Designing a minibinder against a putative bacteriocin transport accessory protein

The target, a putative bacteriocin transport accessory protein from Ignavigranum ruoffiae, poses a problem of mixed chemistry. Its site combines basic, acidic and nonpolar side chains, many of them on loops, and a binder must make up for the water it displaces from each polar group it covers. All structures and outcomes here are computed, and none has been measured.

Target sequence: MSNIQEQLDSFTSIDPAKAESLIQERNGNIIFVGRPNCPFCQKFIPKLYQVAQEHQLNVYYLFSQDPRYAKEIQDFRQKYGVETVPGLIYAGEEVKVRCDSSMTETKIAEFVQA

Starting binder, 69 residues: SRRERRLRRRIRRYIKIMERRYGASAEGVKLTLRILYRKFRSRRARRILFEVFYEEFDIDMESEIKKLQ

Predicted complex (target, then binder):
């Protein structure tokens, strides 16, 4: 059983410019917005990790409080409606966003079309 | 300060209680904030409330604060 940081380290860390590029690919990229010190993220991360491992998914990770990009992160989150963390983005042809740490693994898998 | 630490703990306790009733979605979090804003009236308490919600949820409070006023 992996701890939170190990689970988070399995995701691909990105900055907001890369997050925008990934969304614009419109091919099903999965982006998690959050941080390890958030208790609700701590509830969500293990579930997202499990889904990613079971379905061999690449999950991209945007650190929501990265001080290098504070304004860019604010603009990105406003543009896509990531109002709270944890936030999950599925960037298919339509971009879907859900900010709900209570999602079950089954609901997460359904959301990202796994 | 000790008074501020007690207030933060009280607010976090309320957040846990309200999660059971309203959930932890963005909509549930915003509803919880609105309810607690009406409960905590002083300038100090409201500052601490916003700080806790930012710490817990990274919520963008600017637009939500305006709706509360």
């Amino acid at each position: 059983m992996s701890n939170i940081q190990e689970q988070l380290d399995s995701f691909t860390s990105i900055d907001p410019a890369k997050a925008e590029s990934l969304i614009q690919e419109r091919n099903g990229n999965i982006i998690f917005v959050g941080r390890p010190n958030c208790p609700f993220c701590q509830k969500f991360i293990p579930k997202l990790y499990q889904v990613a491992q079971e379905h061999q998914l690449n999950v991209y990770y945007l650190f929501s409080q990265d001080p290098r990009y504070a304004k860019e992160i604010q603009d990105f989150r406003q543009k896509y409606g990531v109002e709270t963390v944890p936030g999950l983005i599925y960037a298919g042809e339509e971009v879907k966003v859900r900010c709900d740490s209570s999602m079950t693994e089954t609901k997460i898998a359904e959301f990202v079309q796994a | 300060s000790r008074r501020e630490r007690r207030l933060r703990r009280r607010i976090r306790r309320y957040i846990k209680i309200m999660e059971r009733r309203y959930g932890a979605s963005a909509e549930g979090v915003k509803l919880t904030l609105r309810i607690l804003y009406r409960k905590f009236r002083s300038r100090r308490a409201r500052r601490i409330l916003f700080e806790v919600f930012y710490e817990e949820f990274d919520i963008d409070m600017e637009s939500e604060i305006k709706k509360l006023q």

Substitutions are always in the binder, and target residues are marked as such. The starting design, which has no reliably modelled binding position, is the first running best.

Trial 1. A26->G/D58->Q is expected to hurt. Position 26 in helix 2 loses a methyl group, and loop position 58 loses its charge. Neither design docks convincingly, so no contact explains the difference.

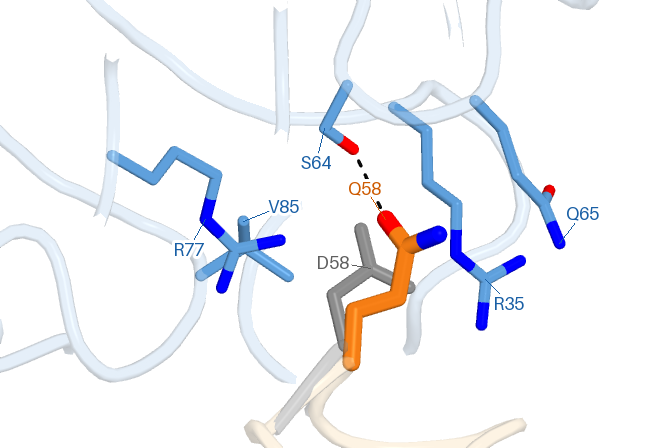
D58->Q beside target R35, S64, Q65, R77 and V85, with the old side chain gray, the new one orange and target residues blue. Each close-up shows one of several predicted models, with close polar atoms joined by dashes; a bond that most other predictions lack is treated as absent in the text.

Trial 2. With E56->D/F57->I, predicted affinity is lower. Helix 3 receives a shorter acid and a branched aliphatic side chain in place of a ring. Both may weaken the helix, but there is no dependable interface to examine.

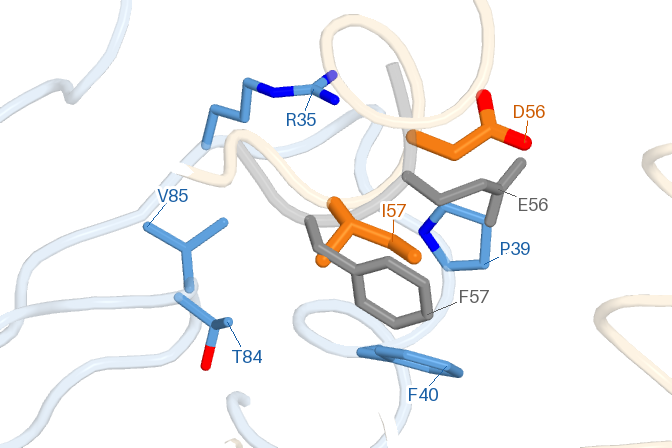
E56->D and F57->I near target R35, P39, F40, T84 and V85.

Trial 3. S25->G/F57->Y is expected to hurt. It makes a loop more flexible and adds a hydroxyl to the ring in helix 3, while the binder's placement stays uncertain.

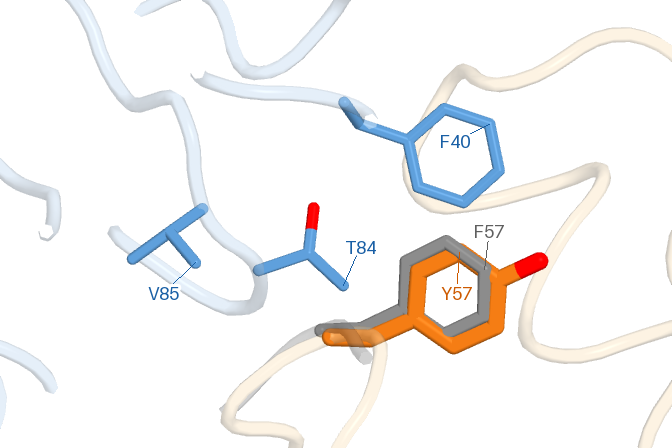
F57->Y near target F40, T84 and V85.

Trial 4. S25->T/F57->V lowers predicted affinity. The same two positions now carry β-branched residues, which restrict the backbone, and again no credible complex emerges to supply a reason.

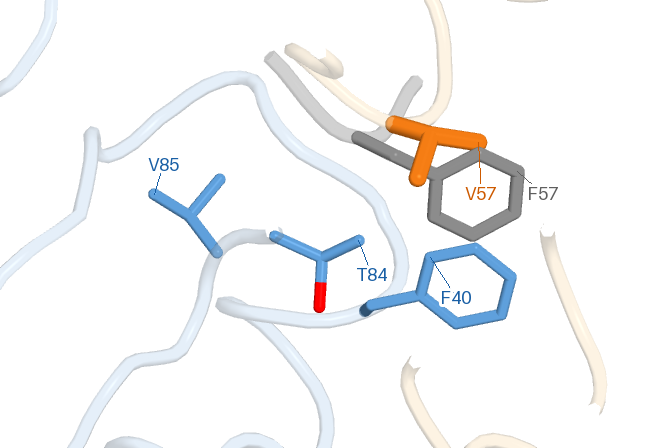
F57->V near target F40, T84 and V85.

Trial 5. E56->K/D60->E is expected to hurt. A charge is reversed in helix 3 and a loop acid is lengthened, without settling the binder on the target. The starting design remains the running best.

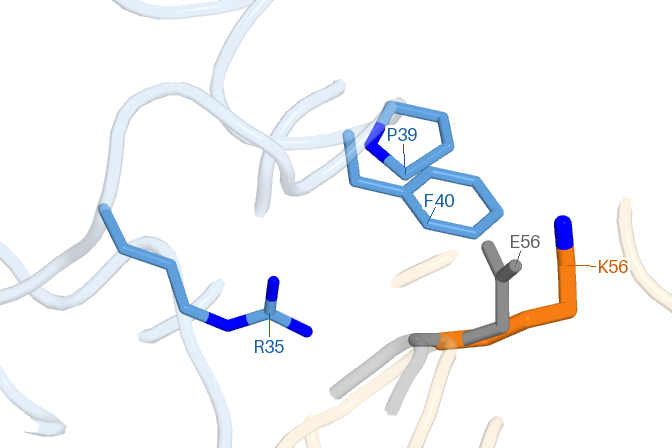
E56->K near target R35, P39 and F40.

Trial 6. With A24->G/D58->E, predicted affinity is far higher, and this becomes the running best. A defined interface appears for the first time. Loop residue G24 forms a backbone-to-backbone hydrogen bond with target S101. In another loop, E58 makes salt bridges with target R35 and R77, hydrogen-bonds to target S64 and Q65, and lies against target Q65 and V85, with a further backbone hydrogen bond to target R77. Glutamate's extra methylene plausibly lets it reach both arginines, and glycine may allow a close backbone approach, but their contributions cannot be separated.

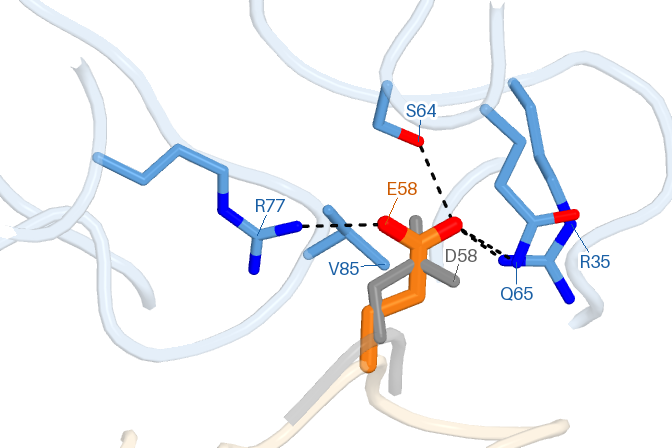
D58->E among target R35, S64, Q65, R77 and V85.

Trial 7. A26->L/E58->S is expected to hurt badly, and the complex is no longer well defined. A26 had paired its backbone with that of target C99, where leucine may be too bulky. Serine has neither the charge nor the reach of E58.

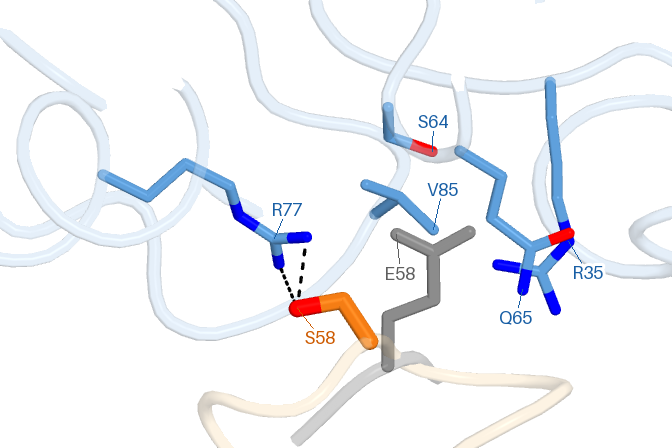
E58->S with target R35, S64, Q65, R77 and V85.

Trial 8. Predicted affinity is far lower with F57->K/E58->D, which leaves no reliable docking. F57 had rested against target F40 and T84 and hydrogen-bonded to the backbone of target V85. Lysine brings a charge to that largely nonpolar patch, while aspartate may be too short to span the target's arginines.

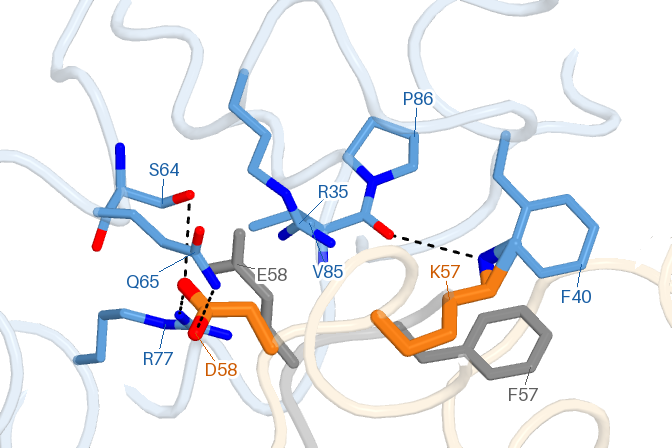
F57->K and E58->D with target R35, F40, R77 and V85.

Trial 9. E56->L/E58->L is expected to hurt, although the binder stays docked. L56 touches target P39, as E56 did. L58 lies against target S64, Q65, R77 and V85 and keeps the backbone hydrogen bond, but loses the salt bridges and side-chain hydrogen bonds. Leucine seems to fill the space without satisfying its polar groups.

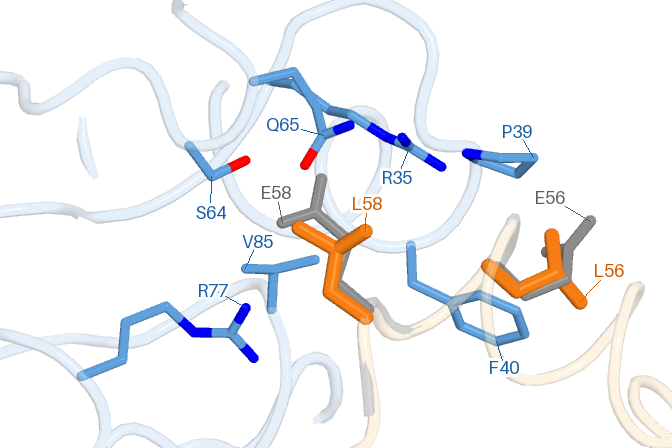
E56->L and E58->L with target R35, P39, Q65, R77 and V85.

Trial 10. E19->A/A26->M sharply lowers predicted affinity, and the placement becomes uncertain. E19 in helix 1 had contacted target F40 and formed a salt bridge with target K43, which alanine cannot do. Methionine may also crowd the backbone pairing with target C99.

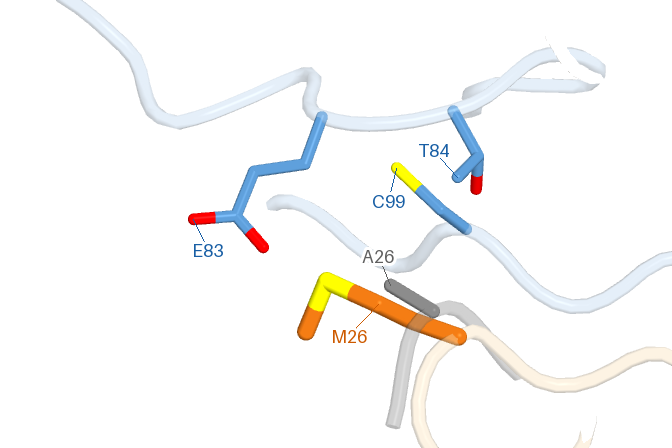
A26->M near target E83, T84 and C99.

Trial 11. G24->D/E58->G is expected to hurt greatly. One substitution adds a side chain where the binder's backbone meets target S101, and the other removes the acid between target R35 and R77. Either could account for the loss of a defined complex.

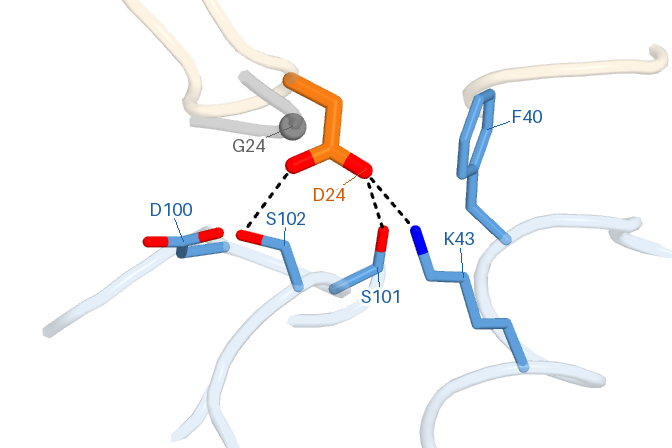
G24->D near target F40, K43, D100, S101 and S102.

Trial 12. Y54->R/S63->K raises predicted affinity and is carried forward. Y54 in helix 3 only grazed target Q65, and R54 has no persistent contact, nor does either residue at 63 in helix 4. Elsewhere, E19 gains contact with target K43, and A26 with target T84. The benefit may be indirect, through a small change in how the binder sits.

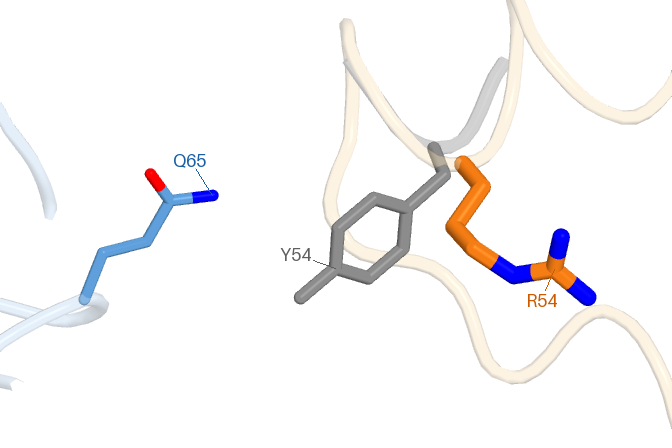
Y54->R near target Q65.

Trial 13. With G24->F/K30->Y, predicted affinity is much lower. F24 reaches target F40 and keeps the backbone pairing with target S101, but the other hydrogen bonds to target S101 and S102 go. In helix 2, Y30 replaces a salt bridge to target E83 with a hydrogen bond and packing. A26 leaves target T84 and E27 moves away from the like-charged target E83, suggesting that the helix is displaced.

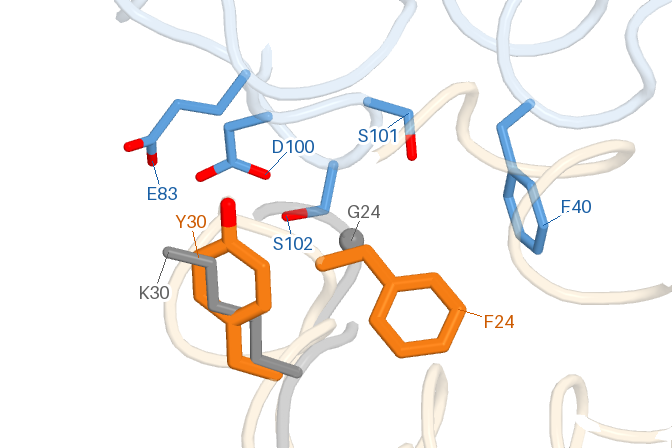
G24->F and K30->Y with target F40, E83, S101 and S102.

Trial 14. K16->E/G28->A is expected to help and joins the running best. Neither position, in helices 1 and 2 respectively, holds a lasting target contact before or after. E19 even loses its packing against target K43, so contacts do not explain the gain. Alanine may stabilize helix 2, and glutamate may ease repulsion in the very basic helix 1.

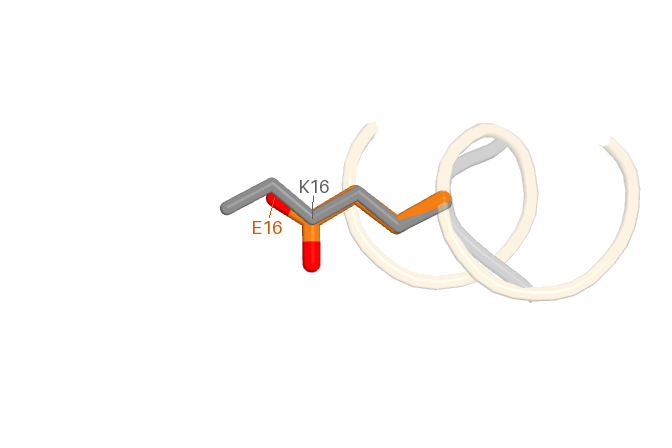
K16->E, with no target residue close enough to be drawn.

Trial 15. G24->R/I59->Y is expected to hurt severely, leaving no trustworthy complex. G24 had hydrogen-bonded through its backbone to target S101 and S102, and loop residue I59 had leaned on target T84. Both replacements are larger and may not fit.

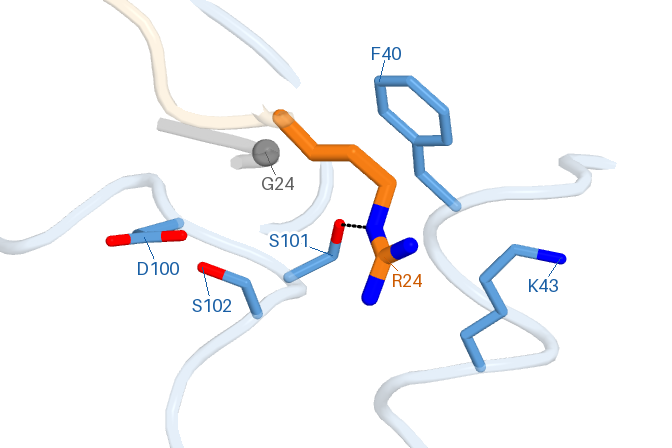
G24->R near target F40, K43, D100, S101 and S102.

Trial 16. G24->A/F57->M gives far lower predicted affinity. A24 loses the hydrogen bonds and only brushes target residues 99 to 102. M57 keeps contact with target F40 and the backbone bond to target V85, but loses target T84. Also gone are the contacts of I15 with target F40, S25 with target D100, and A26 with target T84. Even a methyl at 24 may push the loop away, though the missing ring could contribute.

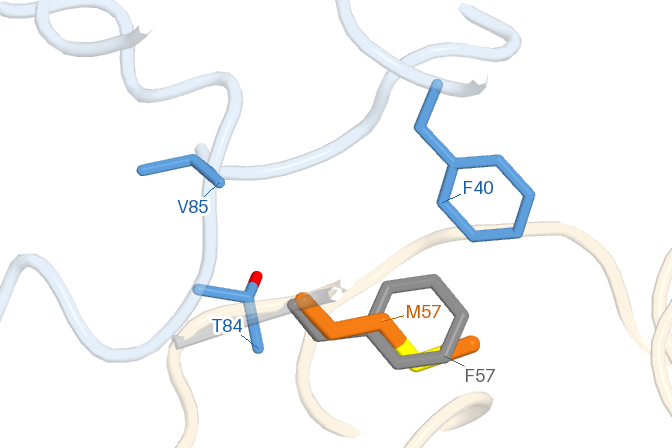
F57->M with target F40, T84 and V85.

Trial 17. E56->I/E58->L is expected to hurt. I56 gives up contact with target P39 and merely skims target R35, C38, F40 and V85. L58 retains packing against target Q65 and V85 and the backbone bond to target R77, but forfeits the polar side-chain network, a likely cost here as in trial 9.

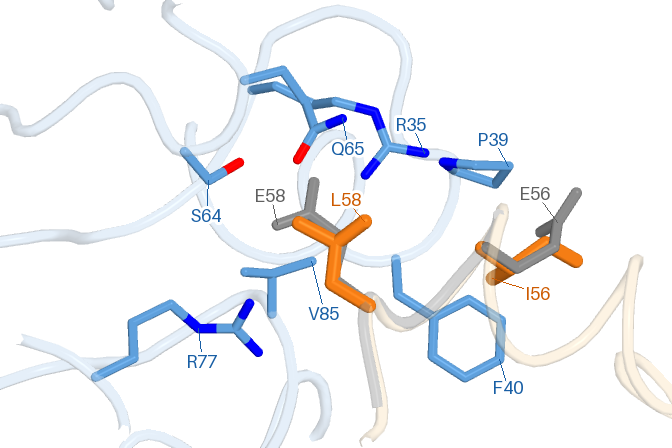
E56->I and E58->L with target R35, P39, Q65, R77 and V85.

Trial 18. With G23->H/E58->Y, predicted affinity falls steeply and no clear docking remains. Loop residue G23 had only light contact with target S102, but histidine could disturb the turn beside G24. Tyrosine is bulky and neutral, so it cannot replace the salt bridges of E58.

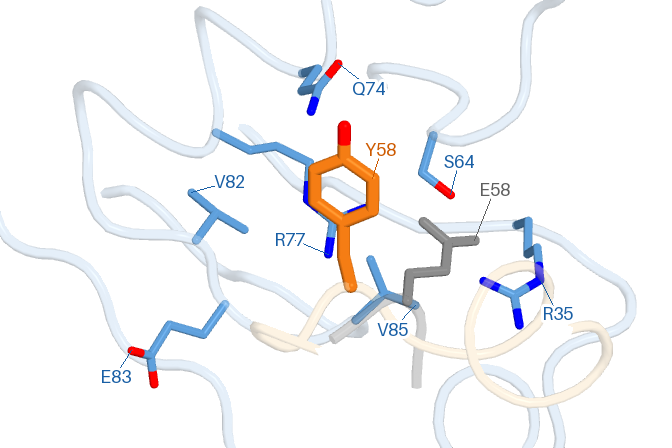
E58->Y with target R35, S64, R77, E83 and V85.

The best design overall comes from trial 14 and carries K16->E/A24->G/G28->A/Y54->R/D58->E/S63->K. Its interface is confidently modelled, and its predicted affinity is far higher than that of the start.

Final binder: SRRERRLRRRIRRYIEIMERRYGGSAEAVKLTLRILYRKFRSRRARRILFEVFREEFEIDMEKEIKKLQ

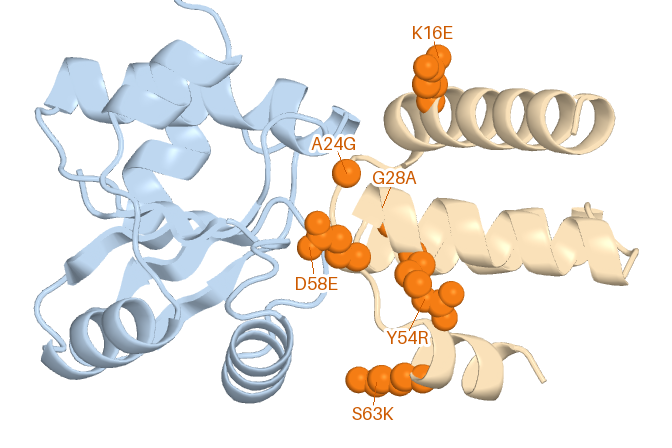
The final complex, with the target pale blue, the binder pale orange and side chains that differ from the start as orange spheres.

The predictions favor two anchors. One is glutamate at binder position 58, long enough and suitably charged to bridge target R35 and R77. The other is a compact stretch with G24, S25 and A26, whose backbone hydrogen-bonds to target residues 99 to 102.

Around these, the modelled interface uses nonpolar side chains at 15, 57 and 59 to cover target F40 and T84, with phenylalanine preferred at 57. It pairs E19 with target K43, and both K30 and, in the final model, K63 with target E83. E56 rests against target P39, and the backbone of E55 bonds to target R35. E27 lies near the like charge of target E83, a possible weakness that remains untested.

The predictions argue against any side chain at 24, bulk at 26, and a shorter or neutral residue at 58. Every substitution was tried in a pair, so these preferences are inferred from recurring patterns and none is isolated to a single residue.